The target is a PepSY domain-containing protein from Microcystis, and the sequence used here may represent just one domain of it.

Target sequence: MKTKSIISLLSLSIIGMSIYAGQANSSDYRALTPEETSRLTDALLKQGCRNPKEMKFDVETNLFEAEDAVCEGGRKYDIYLDKNFRIVSMKPD

The site lies mainly along the target's β-strands, extending to nearby loops and part of a helix. The binder is an 88-residue miniprotein.

Starting sequence: DLLKELKKYKKPGQRIFKSGKTFMFQRELDKKGSIVYFIDEDKDNNLTVEKYYQEYDEDGNVTPKQREISKSDKKMSIKEFIEIIKNQ

Backbone model:
Amino acid sequence: MKTKSIISLLSLSIIGMSIYAGQANSSDYRALTPEETSRLTDALLKQGCRNPKEMKFDVETNLFEAEDAVCEGGRKYDIYLDKNFRIVSMKPD
Amino acid sequence: DLLKELKKYKKPGQRIFKSGKTFMFQRELDKKGSIVYFIDEDKDNNLTVEKYYQEYDEDGNVTPKQREISKSDKKMSIKEFIEIIKNQ
């Protein structure tokens, strides 16, 4: 997939960010239900990952997050899953 | 607003995820994997950006088999990051 992009200076408009200090990127997390916890744990185990420090759900983005899960070789990741419990990204520590 | 700018320049086959303060901008390459940018924004809208290649398993899940492509030495502006994704 080759895309030649002419640099379009749709200039950065950050005005809204400065004005809406009350809409800062604060955490919109909720705790998981027991079923969600089980489903996340199972999804992590399929990838050889376990023992996250925390599991939570971001209600703004509809993503589950498992923080500092320990995977093969002792490597740690922040793991992000969609509402179907599919792993969509893993951020190394 | 980083999210607004990312949505503006997002192309087909690219996805934006956010959890807490971390943005993830993902570009599908093929059935084997994708490029992901992890973006953390500070209070002054300066970005720390890390770029990885992520592998998928047979069911389409990202796996722990990841390869770092680059990590920014210095924070960049939102405008600078947008130029990066426009050129890829």
């Amino acid at each position: 997939m080759k895309t030649k992009s002419i640099i379009s200076l749709l200039s950065l408009s950050i005005i809204g960010m400065s004005i809406y200090a009350g809409q800062a990127n604060s955490s919109d997390y909720r705790a998981l239900t027991p079923e969600e916890t089980s489903r996340l744990t199972d999804a992590l185990l399929k990838q050889g990952c376990r023992n996250p420090k925390e599991m939570k759900f971001d209600v703004e983005t509809n993503l589950f997050e498992a923080e500092d899960a320990v995977c093969e070789g002792g490597r740690k990741y922040d793991i992000y899953l969609d509402k179907n419990f599919r792993i969509v990204s893993m951020k190394p520590d | 607003d980083l999210l607004k700018e990312l949505k503006k320049y997002k192309k087909p086959g690219q996805r934006i995820f956010k959890s807490g303060k971390t943005f993830m901008f993902q570009r599908e390459l093929d059935k084997k994997g994708s490029i992901v940018y992890f973006i953390d924004e500070d209070k002054d809208n300066n970005l720390t950006v890390e770029k990885y290649y992520q592998e998928y398993d047979e069911d389409g899940n990202v796996t722990p088999k990841q390869r770092e492509i680059s990590k920014s030495d210095k924070k960049m502006s939102i405008k600078e990051f947008i130029e990066i994704i426009k050129n890829q």

At the outset, the binder's strands and a long loop meet the target from Ile87 to Pro92, with further contacts around target Gln47, Glu65 and Tyr80. All structures and binding outcomes here come from computation rather than measurement. Each mutant is made from the best design so far, and its mutations are carried forward only if predicted binding improves.

Introduced into the starting design, aspartate 1 to tyrosine produces a predicted loss in binding. The terminal aspartate has no stable contact with the target, and the tyrosine only grazes target Asn25. The binder shifts and its Pro64 leaves target Cys71, so the cost may arise away from the mutation.

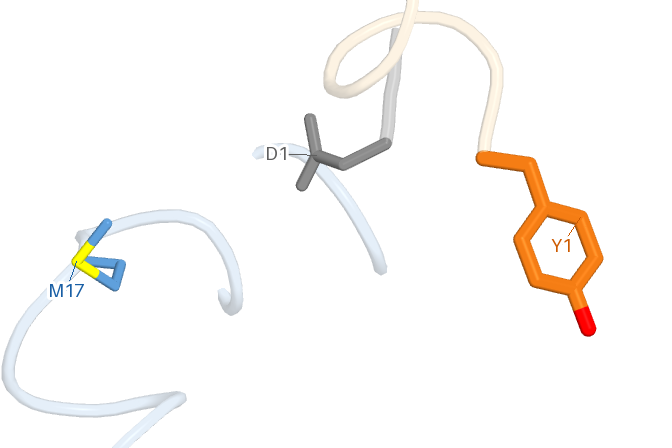
Aspartate 1 to tyrosine near target Met17, with the old side chain gray, the new one orange and the target residue blue. These views use one predicted model apiece and draw its polar contacts as dashes; only those that persist from model to model count as bonds in the text.

Mutating valine 36 to leucine, phenylalanine 38 to tryptophan and proline 64 to serine is expected to lower affinity sharply. Beforehand, binder Val36 brushes target Ser89, binder Phe38 rests on target Lys91, and binder Pro64 nestles among target Gln47, Cys71, Tyr77 and Met90. The mutant cannot be placed reliably. Crowding on the third strand and loss of the proline ring are both plausible causes.

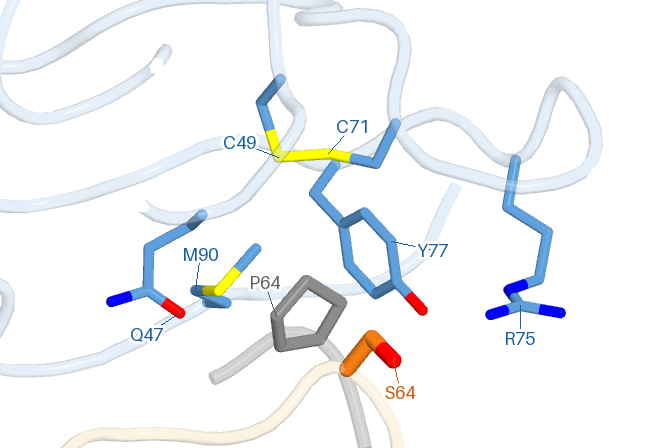
Proline 64 to serine, laid onto the earlier pose, with target Gln47, Cys71, Tyr77 and Met90.

One would expect the glutamine 26 to asparagine mutant to bind more tightly than the best design so far. On the second strand, the glutamine lightly touches target Val88 and Ser89, while the shorter asparagine reaches only Val88. The binder shifts and even loses hydrogen bonds from its Gln54, so the contacts do not explain the gain. The mutation is kept.

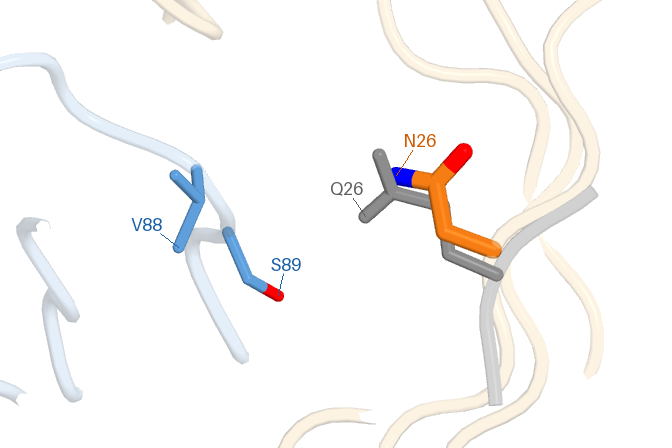
Glutamine 26 to asparagine beside target Val88 and Ser89.

Predicted binding after mutating lysine 18 to arginine is on par with that of the best design so far. This first-strand residue hydrogen-bonds to target Thr61 through its backbone with either side chain. Arginine adds packing against that threonine to no evident benefit, and lysine stays.

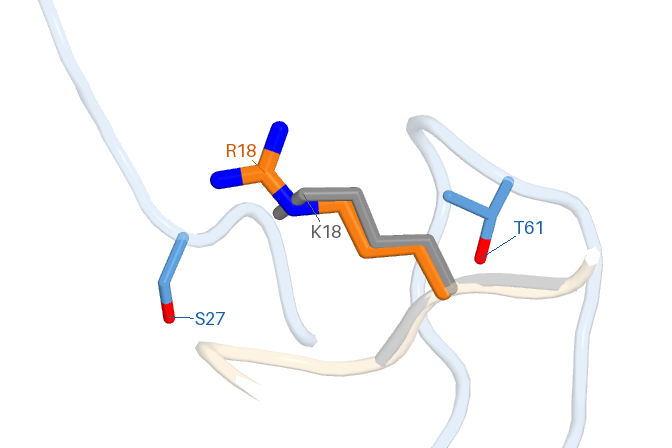
Lysine 18 to arginine with target Ser27 and Thr61.

The next mutant combines serine 19 to arginine, glycine 60 to tyrosine and threonine 63 to isoleucine. It is predicted to bind far more weakly. Before the change, binder Ser19 hydrogen-bonds to target Tyr29 and Glu65, binder Gly60 skims target Arg86 and Ile87, and binder Thr63 lies against target Gln47. All three replacements add bulk that may not fit, but no dependable complex emerges to distinguish their effects.

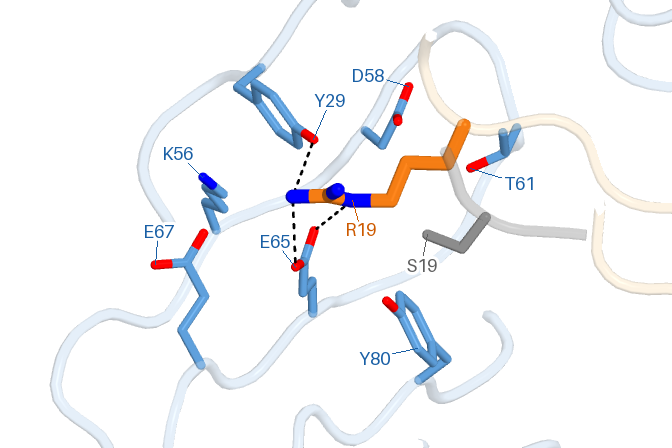
Serine 19 to arginine among target residues including Tyr29, Glu65 and Tyr80.

Introduced into the best design so far, methionine 24 to phenylalanine produces a gain in predicted binding. From the second strand, methionine contacts target Tyr80, whereas phenylalanine reaches both Tyr80 and Lys91. A flat ring probably suits a surface formed by another ring and a lysine's hydrocarbon stem. Binder Phe17 also trades target Val88 for Thr61 and Tyr80. The mutation is kept.

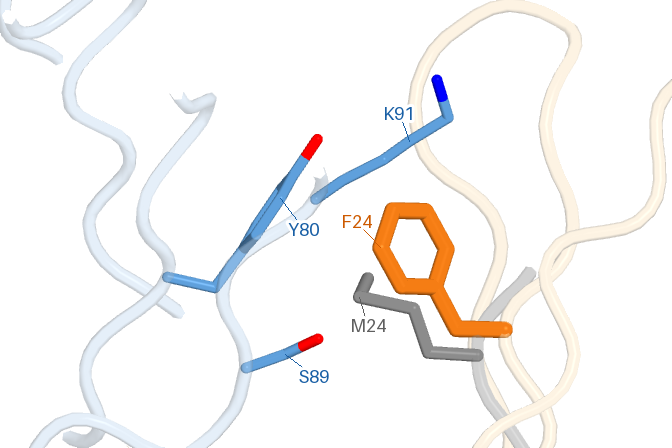
Methionine 24 to phenylalanine with target Tyr80, Ser89 and Lys91.

Together, valine 62 to phenylalanine and proline 64 to leucine are expected to lower affinity greatly. Binder residue 62 retains its backbone hydrogen bond with target Ile87 but stops packing against it. Binder residue 64 exchanges target Gln47 for Cys71 and loses its backbone hydrogen bond to target Tyr77. The loop appears to need a particular shape as well as nonpolar surface.

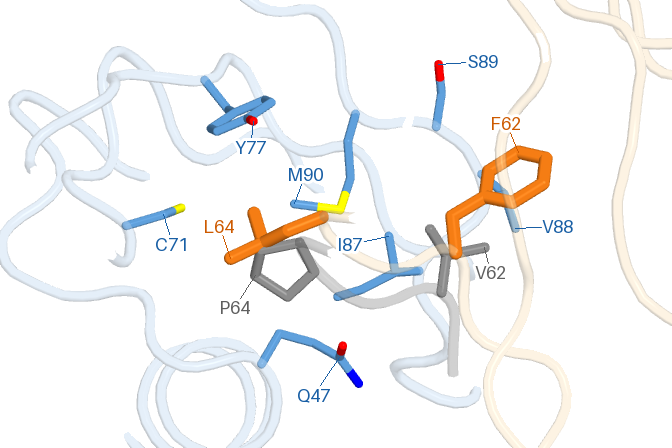
Valine 62 to phenylalanine and proline 64 to leucine, with target Gln47, Tyr77 and Ile87 through Met90.

One would expect the asparagine 61 to tyrosine mutant to bind much more weakly. The loop asparagine hydrogen-bonds to the backbone of target Ile87, and with tyrosine there is no trustworthy bound arrangement. A compact amide can satisfy a backbone group at close range, which the long aromatic side chain probably cannot.

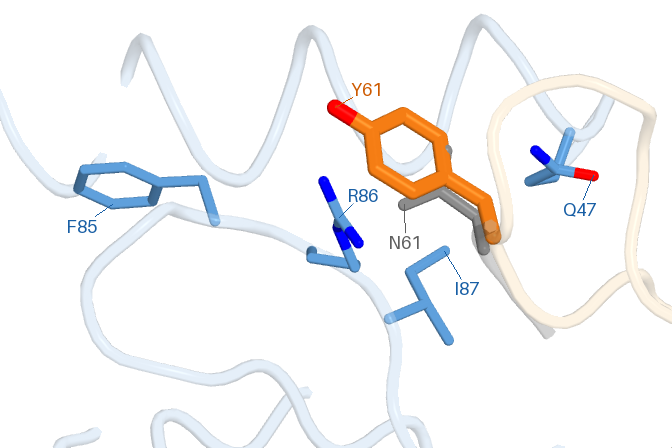
Asparagine 61 to tyrosine, laid onto the earlier pose, with target Gln47, Phe85, Arg86 and Ile87.

Computed binding after mutating phenylalanine 38 to asparagine and valine 62 to leucine is far worse. Binder residue 38 gives up packing against target Lys91 and Pro92 for a hydrogen bond to the target's Met90 backbone. The leucine lacks valine's contacts with target Ser89 and Met90. A new salt bridge from binder Asp40 to target Lys91 apparently cannot make up for these losses.

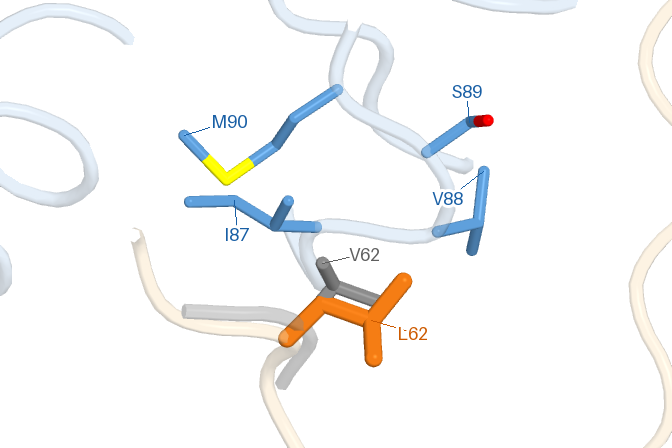
Valine 62 to leucine against target Ile87 through Met90.

Next comes phenylalanine 24 to alanine, and this binder is predicted to bind far more weakly. The methyl group scarcely reaches target Ser89 and leaves target Tyr80 and Lys91 behind. The binder moves, and its Phe17 also loses target Tyr80. The order of alanine, methionine and phenylalanine suggests that this position rewards fuller coverage of the patch.

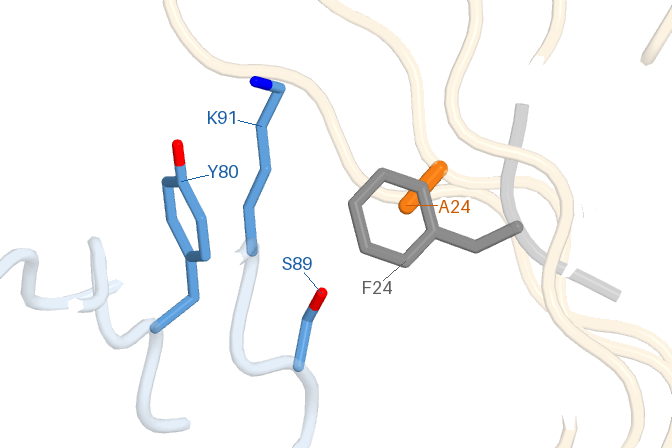
Phenylalanine 24 to alanine with target Tyr80, Ser89 and Lys91.

Introducing lysine 18 to asparagine produces a large predicted loss in binding. The lysine now only brushes target Asp58 and Thr61, whereas the asparagine meets target Ser18 and Tyr20 in a shifted pose. Binder Phe17 parts from target Thr61 and Tyr80. Since arginine is tolerated, length, positive charge or compatibility with a strand may matter here.

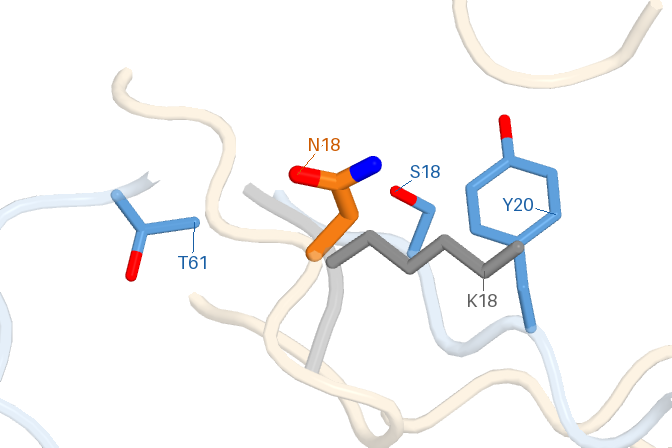
Lysine 18 to asparagine, with the old binder laid onto the new pose, near target Ser18, Tyr20 and Thr61.

Changing glutamate 28 to proline and aspartate 44 to asparagine is expected to raise affinity. Neither position, one in the second strand and one in a loop, holds a steady target contact before or after. Binder Phe17 gains packing against target Ser89, but the contacts otherwise offer little explanation. Both mutations are carried forward.

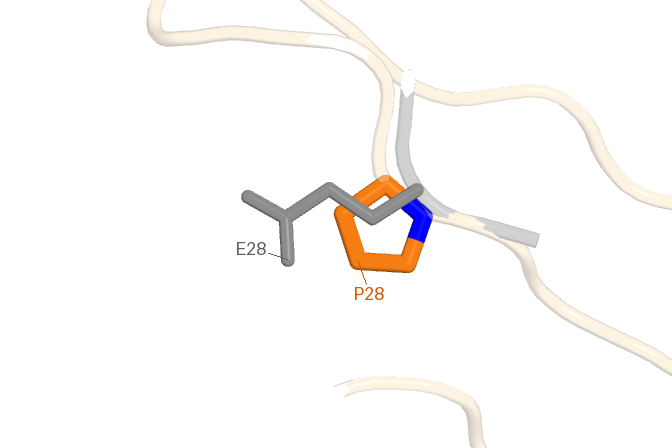
Glutamate 28 to proline, with no target residue close enough to draw.

One would expect a mutant with leucine 3 to lysine, serine 19 to aspartate and valine 62 to isoleucine to bind more weakly. Binder position 3, in the helix, stays clear of the target, and the isoleucine keeps valine's contacts, though binder Pro64 loses its hydrogen bond to target Tyr77. The aspartate forfeits serine's hydrogen bond to target Glu65 and brings negative charge near that residue and target Asp58. Repulsion is a likely contributor, although it is not isolated.

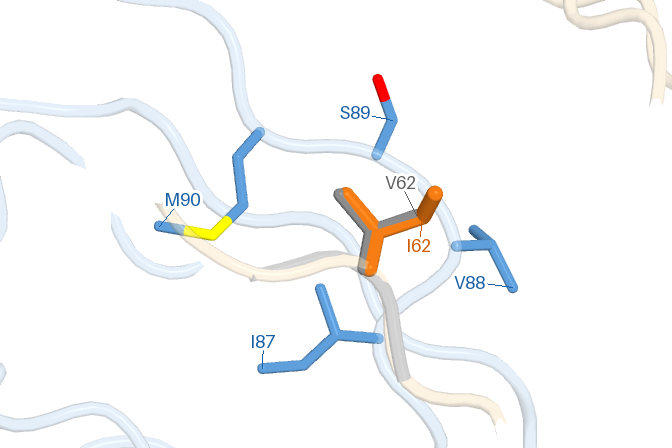
Valine 62 to isoleucine against target Ile87 through Met90.

Modelled binding after mutating glutamate 41 to glutamine is about level with that of the best design so far. Neither side chain engages the target from this third-strand position. A salt bridge appears between binder Asp59 and target Lys46 without clear benefit, and this mutant is set aside.

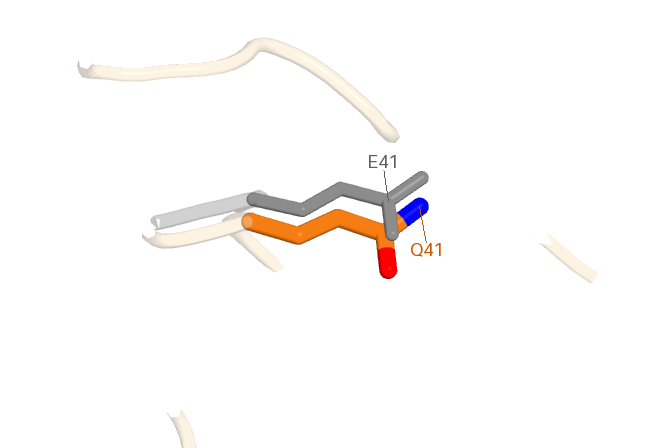
Glutamate 41 to glutamine, with no target residue near enough to show.

The next mutation is lysine 75 to proline, and this binder is predicted to bind about as strongly as before. The loop position makes no lasting contact with the target in either form, consistent with a neutral result. Lysine is retained.

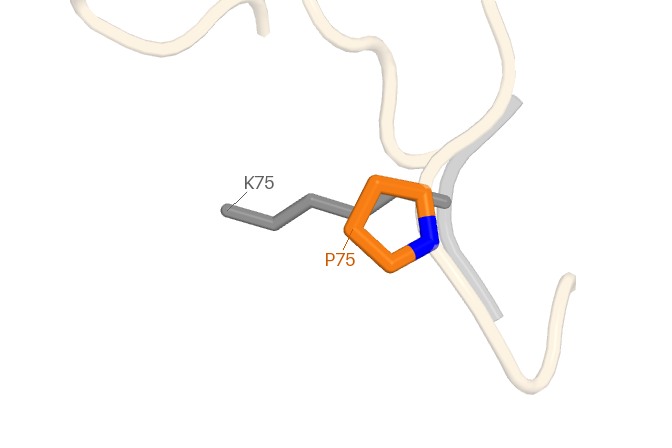
Lysine 75 to proline, with no target residue in drawing range.

Introduced together, valine 36 to threonine, glutamate 41 to glutamine and glutamate 68 to leucine produce a predicted gain in binding. The valine's faint contact with target Ser89 disappears, and none of the new strand residues steadily touches the target. Elsewhere, binder Asp57 and Asp59 form salt bridges with target Lys46. Because Gln41 alone gives the binder the Asp59 bridge without improvement, the Asp57 bridge may be the more telling change. All three mutations are kept.

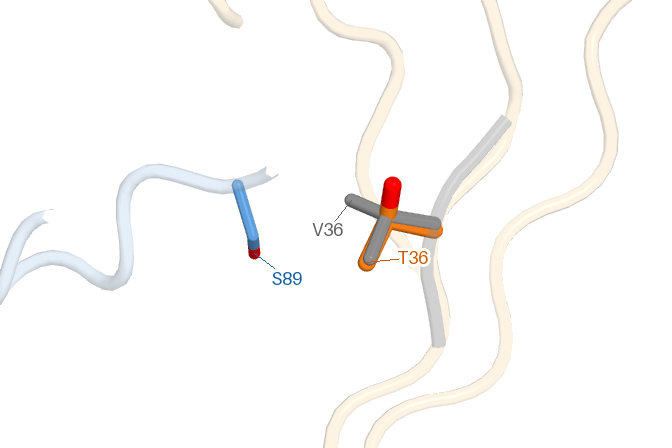
Valine 36 to threonine near target Ser89.

Mutating glycine 20 to leucine, threonine 22 to aspartate and phenylalanine 38 to aspartate is expected to lower affinity steeply. Beforehand, binder Gly20 grazes target Tyr29, and binder Thr22 and Phe38 both lie against target Lys91. The mutant has no reliable placement. Although aspartates might seem good partners for a lysine, the result suggests that packing against it matters more, with added bulk at binder position 20 another possible cause.

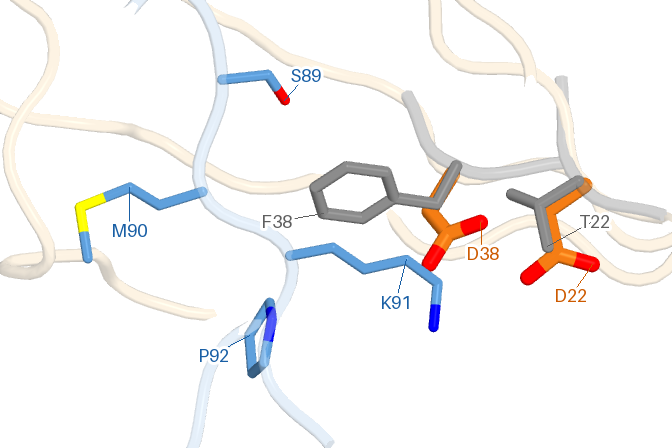
Phenylalanine 38 to aspartate and threonine 22 to aspartate, laid onto the earlier pose, with target Ser89 through Pro92.

One would expect the mutant with serine 19 to valine and tyrosine 52 to phenylalanine to bind more weakly. On the fourth strand, either ring rests against target Pro92. Valine still contacts target Tyr80 but cannot make serine's hydrogen bonds to it and target Glu65, and binder Phe17 loses packing too. The missing serine hydroxyl is the likelier cause.

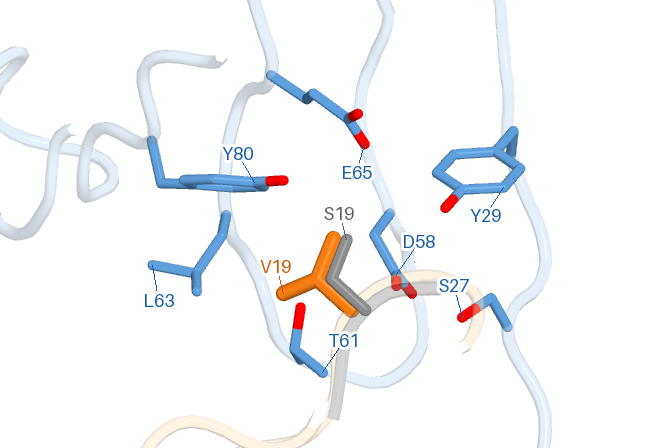
Serine 19 to valine, with the old binder laid onto the new pose, near target Thr61, Glu65 and Tyr80.

Predicted binding after mutating threonine 63 to isoleucine alone is far worse. Threonine packs against target Gln47, whereas isoleucine only skims it and target Met90. Neighboring loop residues gain packing, but binder Asp57 loses its salt bridge to target Lys46, and binder Gln54 and Asp59 lose hydrogen bonds. The small polar residue probably helps align the loop. This mutation could also account for much of the loss in the earlier triple mutant that contains it.

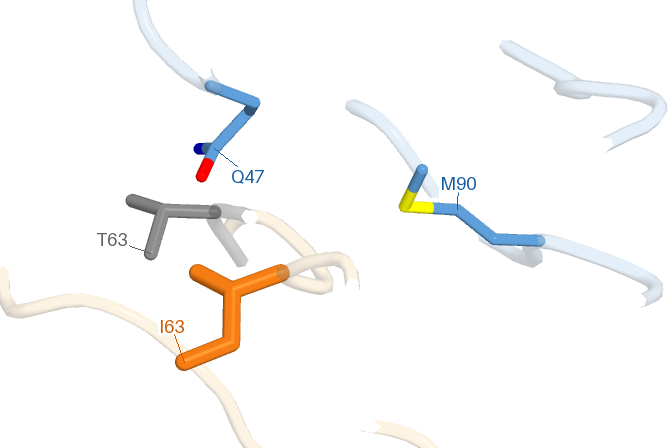
Threonine 63 to isoleucine with target Gln47 and Met90.

The best design overall carries methionine 24 to phenylalanine, glutamine 26 to asparagine, glutamate 28 to proline, valine 36 to threonine, glutamate 41 to glutamine, aspartate 44 to asparagine and glutamate 68 to leucine. Its interface is modelled with confidence, and its predicted binding is far better than that of the starting design.

Final sequence: DLLKELKKYKKPGQRIFKSGKTFFFNRPLDKKGSITYFIDQDKNNNLTVEKYYQEYDEDGNVTPKQRLISKSDKKMSIKEFIEIIKNQ

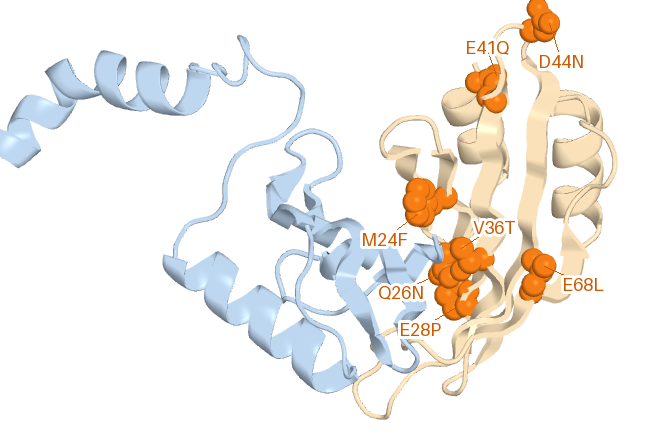
The final complex, with the target pale blue, the binder pale orange and side chains that differ from the start as orange spheres.

The predictions favor a binder whose loop closely follows the target from Ile87 to Met90. Binder Asn61 and the backbone of Val62 hydrogen-bond to the target's backbone, while binder Thr63 and Pro64 fit against target Gln47. The loop's acidic Asp57 and Asp59 complement target Lys46. Larger, more hydrophobic residues are disfavored at binder positions 61 and 63, and possibly at 62 and 64, which change only in combinations.

On the binder's strands, the predictions favor an aromatic ring at position 24 to span target Tyr80 and Lys91, and a long basic side chain at 18. With less certainty, they favor phenylalanine at 38 against target Lys91 and Pro92, and a small hydroxyl-bearing residue at 19 beside target Glu65 and Tyr80. The changes to avoid are those that strip away aromatic packing, put negative charge near target Asp58 and Glu65, or crowd the loop. Positions with little direct contact remain worth varying, since several of the predicted gains come from mutations there.